The target was a DUF5678 domain-containing protein from a Candidatus Pacearchaeota archaeon: MSSQNLQLSNEISEFEEDSKWFYENVSLLRKKNFIGKFVAIKNKEVIASGVDFNMVVKEVESKGRNPAYIVIEYVYPEGTIILF

The starting binder was this nanobody, numbered sequentially along its chain: AVQLQASGGGFVQPGGSLRLSCAASGFTSGILKIGWFRQAPGKEREFVSYIRIIGGGTYYEDSVKGRFTISRDNSKNTVYLQMNSLRAEDTATYYCAAKVWNSERNPIEVYWGQGTQVTVSS

Folding the sequences together gives this model.
Amino acid sequence: MSSQNLQLSNEISEFEEDSKWFYENVSLLRKKNFIGKFVAIKNKEVIASGVDFNMVVKEVESKGRNPAYIVIEYVYPEGTIILF
Amino acid sequence: AVQLQASGGGFVQPGGSLRLSCAASGFTSGILKIGWFRQAPGKEREFVSYIRIIGGGTYYEDSVKGRFTISRDNSKNTVYLQMNSLRAEDTATYYCAAKVWNSERNPIEVYWGQGTQVTVSS
């Protein structure tokens, strides 16, 4: 297994963990004033946020991260049933 | 006209496989995710899997992880659900859905396709 393949495997695993963290911690994100915003999450931390999805993607890129492996999710208001 | 066309359902014995397709057309805004949901008679519709359009990252409900694989054709907005090792509990109507961001509106919209029936029975 090449070192590049090991790095991609780690990023995929971290993406899955951050996805789960997002769904489990939506109420925390609402309390931190993210309602109505997209949040980019890496290692269970918000690394970018904003109301415009494309601008959040650009901010992730400006930090040297590949958006393909970064969780970017919308924070819904309280009482919203989040389907996916 | 926005359309999602789900197809590929059928009858299969336990342990068998099916491949569902979801063809998306007519979207002028960016699709963020395409996902699969299922609903058995008398039960609530439940999440199965989604794929992100940016980057192709996937997410699975625990009971299908390792058996189902979601993928997409990069040149089209067509998404597939490969279902292997099927069980009686997988019997349901399967629906695809698209989550769409519209830069002119704040809320995200979800569009649904017609269902396709999957029946797993010995």

All structures and binding changes described here were computed by a model, not measured.

Variant Arg52Phe+Asn106Pro, assessed against the target, showed a predicted loss in affinity. In the starting design, which served as the first template, Arg52 of CDR2 lay against target Phe15 and hydrogen-bonded to the backbone of target Pro67 and Ile70. Asn106, in CDR3, had no consistent partner. The mutant could not be placed reliably on the target, and this pair alone could not show which edit was responsible. Neither was kept.

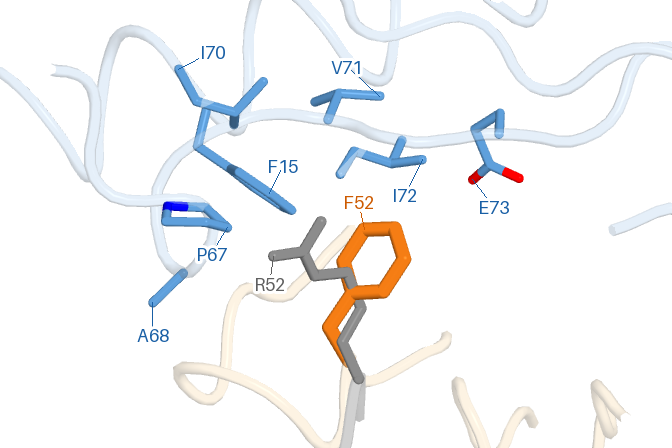
Arg52Phe near target Phe15, Pro67 and Ile70, with the old side chain in gray, the new one in orange and the target's residues in blue. The close-ups each come from a single predicted structure, whose polar contacts are dashed; only those that persist from model to model count as bonds in the text.

The Arg52Phe single variant was predicted to bind less strongly. Its position on the target was again uncertain, so this edit did harm without the proline. Phenylalanine can offer a surface to target Phe15, but it cannot donate hydrogen bonds to backbone carbonyls as arginine does, which probably accounted for the loss. The template retained Arg52.

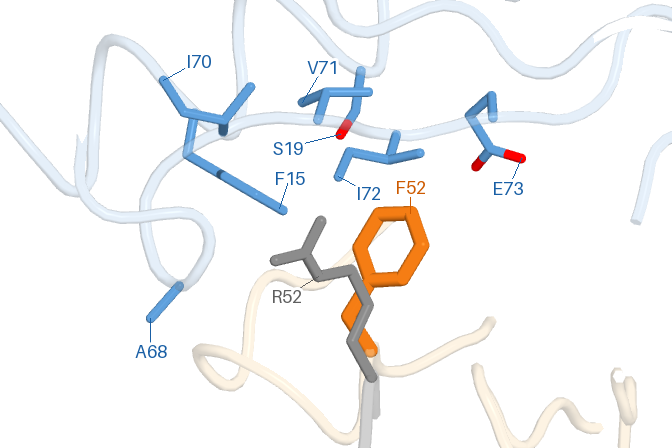
Arg52Phe with target Phe15, Ser19, Ala68 and Ile70 through Glu73.

Carrying Tyr50Leu, the binder was expected to attach to the target less firmly. Tyr50, in CDR2, had hydrogen-bonded to target Tyr23 and rested against Phe84, the target's last residue. Leucine has neither the hydroxyl nor the flat ring, and with no dependable structure for the mutant it was unclear which mattered more. The edit was dropped.

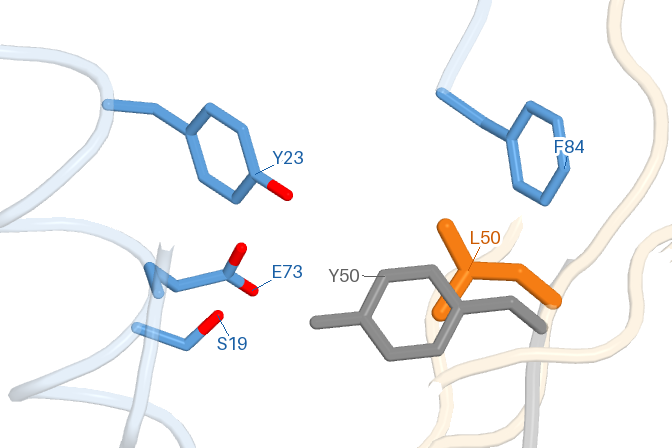
Tyr50Leu beside target Tyr23, Glu73 and Phe84.

The Tyr50Glu+Arg52Phe variant bound the target far worse in the model, and no convincing arrangement emerged. It removed both the tyrosine that met target Tyr23 and Phe84 and the arginine that held the target's backbone. A new negative charge near target Glu73 may have added to the damage already seen with Arg52Phe. The template stayed as it was.

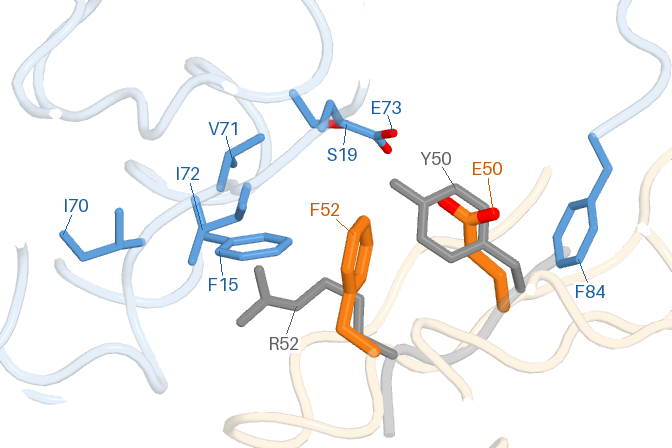
Tyr50Glu+Arg52Phe among target Phe15, Ile70, Glu73 and Phe84.

The predicted interaction between the target and the Gly55Phe variant benefited. Gly55, in CDR2, had only grazed target Ala68, whereas the new ring reached target Phe53, Val57, Pro67 and Ala68. Covering this hydrophobic patch was the likely source of the gain. The hydrogen bond from binder Tyr50 to target Tyr23 disappeared, suggesting that it was dispensable. This mutant became the template.

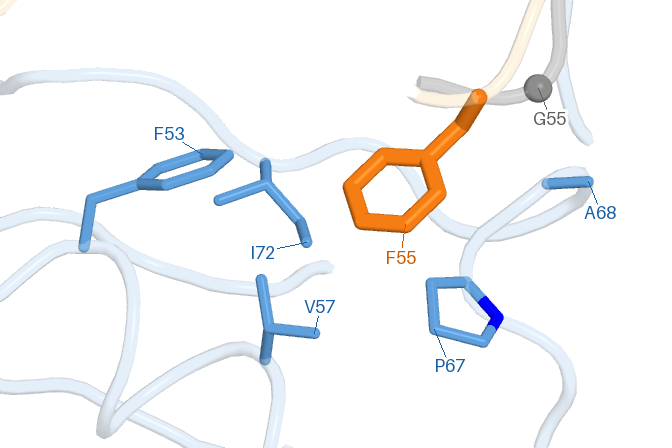
Gly55Phe with target Phe53, Val57, Pro67 and Ala68.

Variant Lys33Arg+Ile54Phe showed a large loss in computed affinity. Lys33, in CDR1, had formed a salt bridge with target Glu73, hydrogen-bonded to target Tyr23 and leaned on target Phe84. Arginine preserved all but the Tyr23 bond. In CDR2, Ile54 had brushed target Phe53, while phenylalanine found no lasting contact. Binder Arg52 also lost its bonds to the backbone of target Pro67 and Ala68, and binder Tyr59 left target Ser19. The bulkier side chains may have disturbed their neighbours, though the blame could not be divided. Both were discarded.

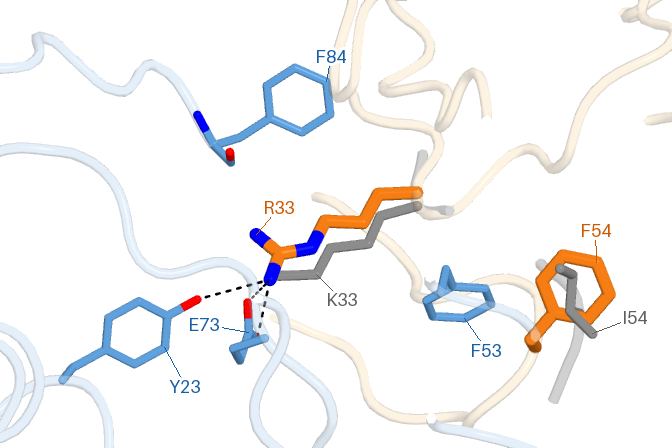
Lys33Arg+Ile54Phe near target Tyr23, Phe53, Glu73 and Phe84.

The Lys33Glu+Ile34Met variant was predicted to bind much less strongly, and the model could not settle on a complex. Ile34, in CDR1, had made only glancing contact with target Phe84. The charge reversal was the more obvious suspect, since it replaced the salt-bridge partner of target Glu73 with another acid, but it was not tested alone. The template was unchanged.

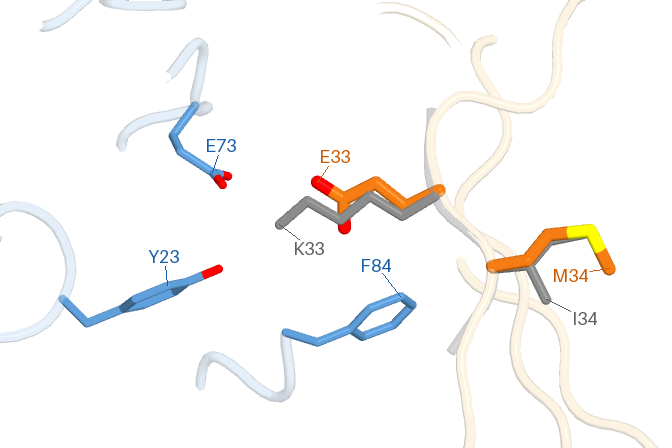
Lys33Glu+Ile34Met laid onto the earlier design's pose, with target Tyr23, Glu73 and Phe84.

Carrying Pro107Tyr+Ile108Val, the binder was expected to attach more firmly. Both CDR3 positions kept their partners: target Tyr74 for residue 107, and target Phe38, Tyr74 and Tyr76 for residue 108. New hydrogen bonds ran from the binder's backbone, at Val108 to target Tyr76 and at Asn106 to target Tyr74. Elsewhere, binder Ile54 and Tyr59 gained packing against target Phe53 and Glu16, respectively, while binder Lys99 lost its hydrogen bond to target Tyr76 and binder Trp101 left target Asn54. Replacing a rigid proline and trimming its neighbour may have let the loop sit more closely. The edits entered the template together, with neither singled out.

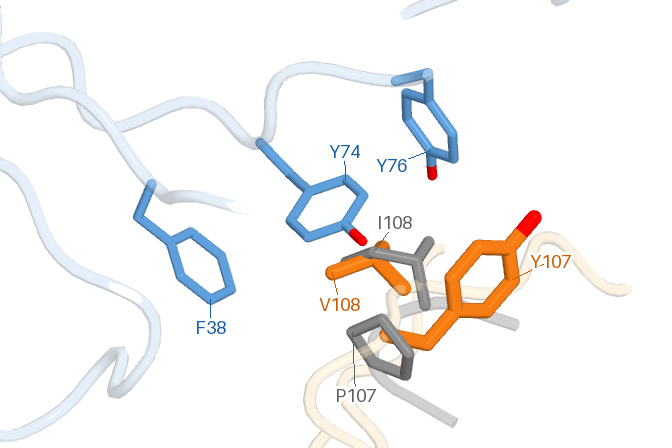
Pro107Tyr+Ile108Val with target Phe38, Tyr74 and Tyr76.

The Leu32Ile+Tyr107Ser variant bound the target worse in the prediction. Leu32, in CDR1, had spanned target Phe38 and Phe53, but isoleucine, which branches closer to the backbone, reached only Phe38. Serine at 107 retained just a trace of the contact with target Tyr74. Either reduction in packing could have explained the result, and neither edit was adopted.

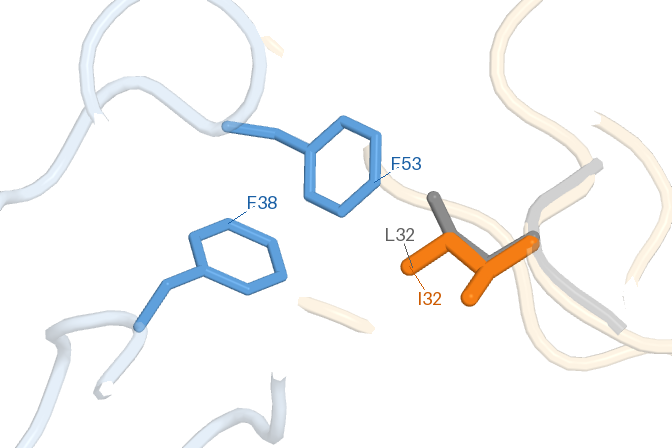
Leu32Ile beside target Phe38 and Phe53.

The modelled interaction between the target and the Lys33Tyr+Val110Met variant suffered badly, and no trustworthy structure resulted. Tyrosine could not supply the positive charge that Lys33 had presented to target Glu73, a plausible cause. Val110, in CDR3, had only skimmed target Tyr76 and Phe84, although a longer methionine there might also have interfered. The mutant was set aside.

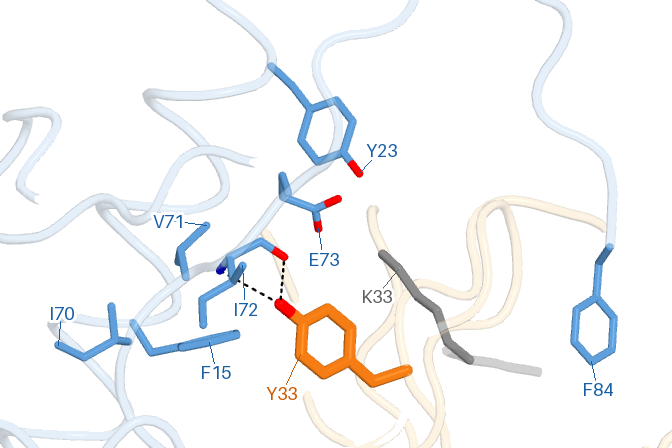
Lys33Tyr among target Tyr23, Ile72, Glu73 and Phe84.

Variant Gly35Met showed essentially no change in predicted affinity. Gly35, in CDR1, had scarcely met target Phe84, and methionine extended to target Ile82. Binder Lys33 traded its hydrogen bond to target Tyr23 for one to the backbone of target Phe84, and binder Tyr50 and Tyr59 picked up target Phe15 and Phe84, respectively. However, the binder's framework Phe37 lost its hold on target Leu83 and Phe84. Gains and losses apparently cancelled, and the template kept glycine.

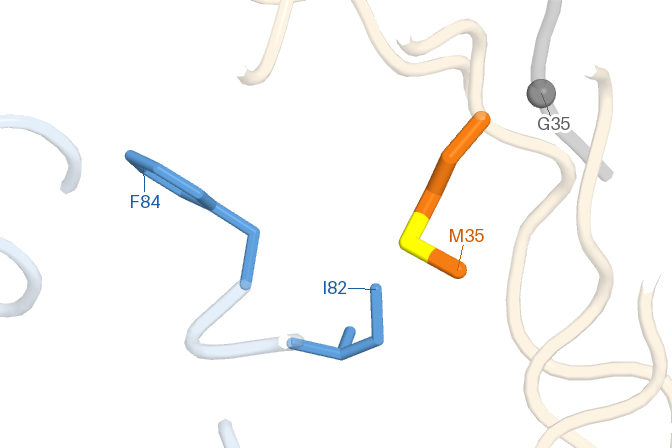
Gly35Met with target Ile82 and Phe84.

The Arg52Lys+Glu109Tyr variant was predicted to bind less strongly. Lysine maintained the contact with target Phe15 and the bonds to the backbone of target Pro67 and Ile70, but missed the one to Ala68, perhaps because it lacks arginine's broad, forked tip. Residue 109, in CDR3, stayed at the fringe of target Tyr76. Nearby, however, binder Tyr107 came away from target Tyr74, and binder Val108 lost its backbone bond to target Tyr76. With losses in both loops, either edit could have been at fault, and both were dropped.

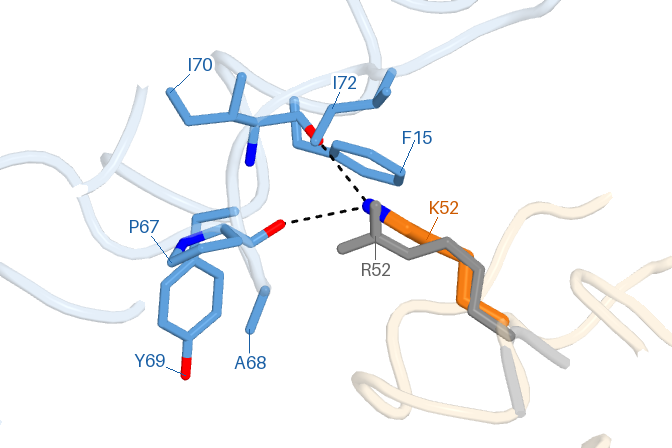
Arg52Lys near target Phe15, Pro67, Ala68 and Ile70.

Carrying Lys33Tyr+Phe55Tyr, the binder was expected to attach far less firmly. Tyr55 covered the same hydrophobic patch as Phe55. Tyr33 hydrogen-bonded to the backbone of target Ile72 and lay against target Glu73, but the salt bridge and the contacts with target Tyr23 and Phe84 were gone. Although binder Tyr50 gained a bond to target Glu73, the binder's Phe37 and Phe47 separated from target Leu83 and Phe84, respectively, and its Asn106 lost the bond to target Tyr74. These changes pointed toward position 33 without proving it. The template stood.

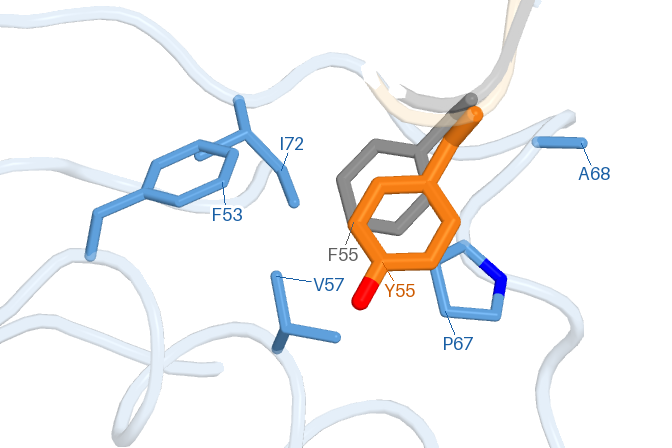
Phe55Tyr with target Phe53, Val57, Pro67 and Ala68.

The Ile54Leu+Phe55Gly variant bound the target better in the model. Ile54 had rested on target Phe53, whereas leucine settled against target Pro67. The restored glycine gave up the ring's contacts and only grazed target Ala68, and binder Tyr107 loosened from target Tyr74. The contacts did not explain this gain, but evidently the once helpful ring was not required alongside Leu54. This mutant became the template.

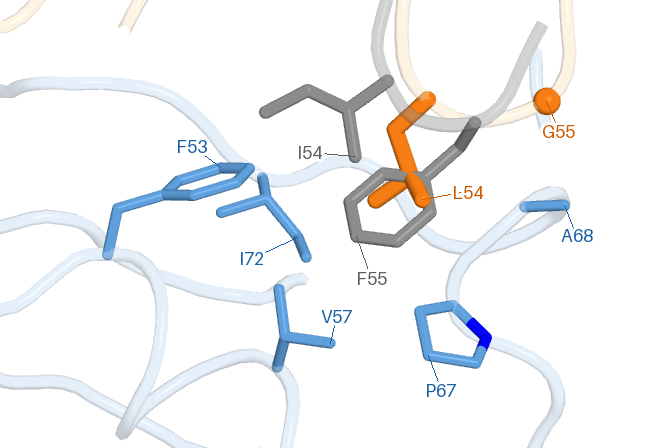
Ile54Leu+Phe55Gly with target Phe53, Val57, Pro67 and Ala68.

The computed interaction between the target and the Tyr107Lys variant was largely unaffected. Tyrosine and lysine both made only marginal contact with target Tyr74, so the aromatic ring seemed to contribute little in this template. Tyr107 was retained.

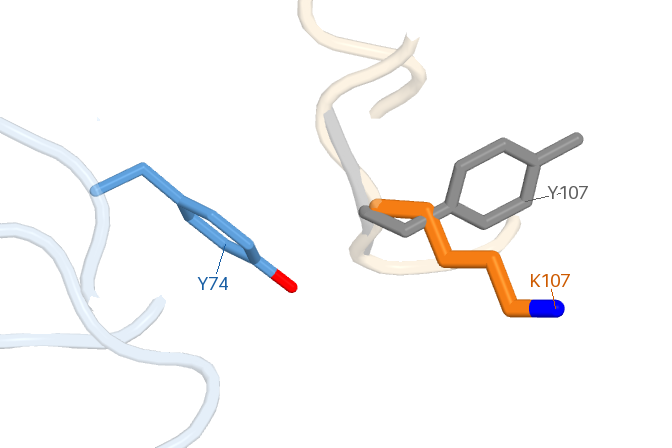
Tyr107Lys beside target Tyr74.

Variant Asn102Asp, assessed against the target, showed about the same predicted affinity. Neither residue at this CDR3 position engaged the target consistently, which probably explained why the added charge was tolerated. The edit was not carried forward.

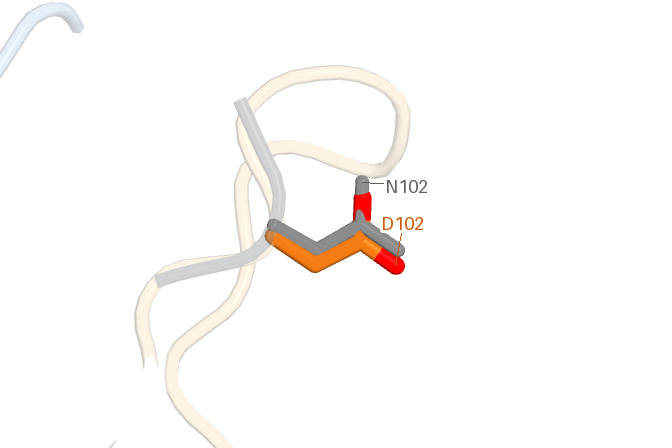
Asn102Asp, with no target residue close enough to be drawn.

The best design overall carried Ile54Leu+Pro107Tyr+Ile108Val, with position 55 back at glycine. It was predicted to bind far better than the starting nanobody, and its interface was modelled with confidence.

Its sequence was: AVQLQASGGGFVQPGGSLRLSCAASGFTSGILKIGWFRQAPGKEREFVSYIRILGGGTYYEDSVKGRFTISRDNSKNTVYLQMNSLRAEDTATYYCAAKVWNSERNYVEVYWGQGTQVTVSS

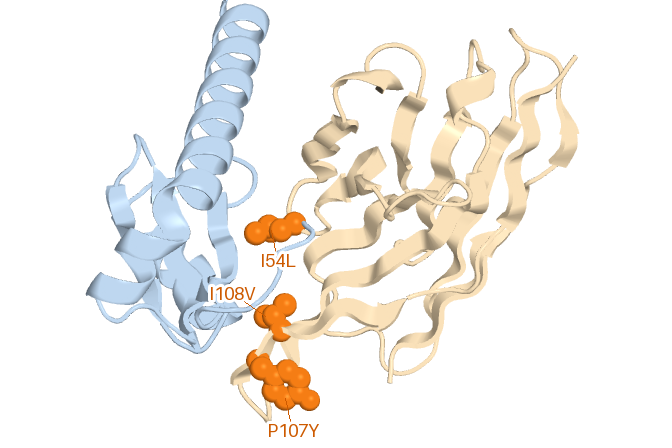
The final complex, with the target in pale blue, the binder in pale orange and the side chains that differ from the start as orange spheres.

Taken together, the predictions favored a binder with two positively charged anchors amid hydrophobic contacts. Lys33 paired with target Glu73 while reaching target Tyr23 and Phe84, and Arg52 lay on target Phe15 while bonding to the target's backbone at Ala68 and Ile70. The target's hydrophobic tail was held by aromatic and aliphatic side chains: binder Phe37 and Trp112 met target Leu83, and binder Phe37, Phe47, Tyr50, Ala97, Lys99 and Val110 surrounded target Phe84. Binder Leu32 and Trp101 covered target Phe38 and Phe53. Several of these positions were never edited, so their roles rested on the modelled structure alone.

In CDR3, the predictions favored tyrosine or lysine at 107 with a compact valine at 108, in a loop whose backbone could bond to target Tyr74 and Tyr76. In CDR2, they favored a hydrophobic side chain against target Pro67, best supplied by Leu54 beside Gly55. They disfavored phenylalanine at 52 and leucine at 50, each harmful alone. Mutants containing Leu32Ile, Tyr50Glu or Arg52Lys also fared worse, though each had a companion edit. The same caveat applied to position 33, but its warning was the most consistent: every mutant that replaced Lys33, even with arginine, was predicted to bind far worse.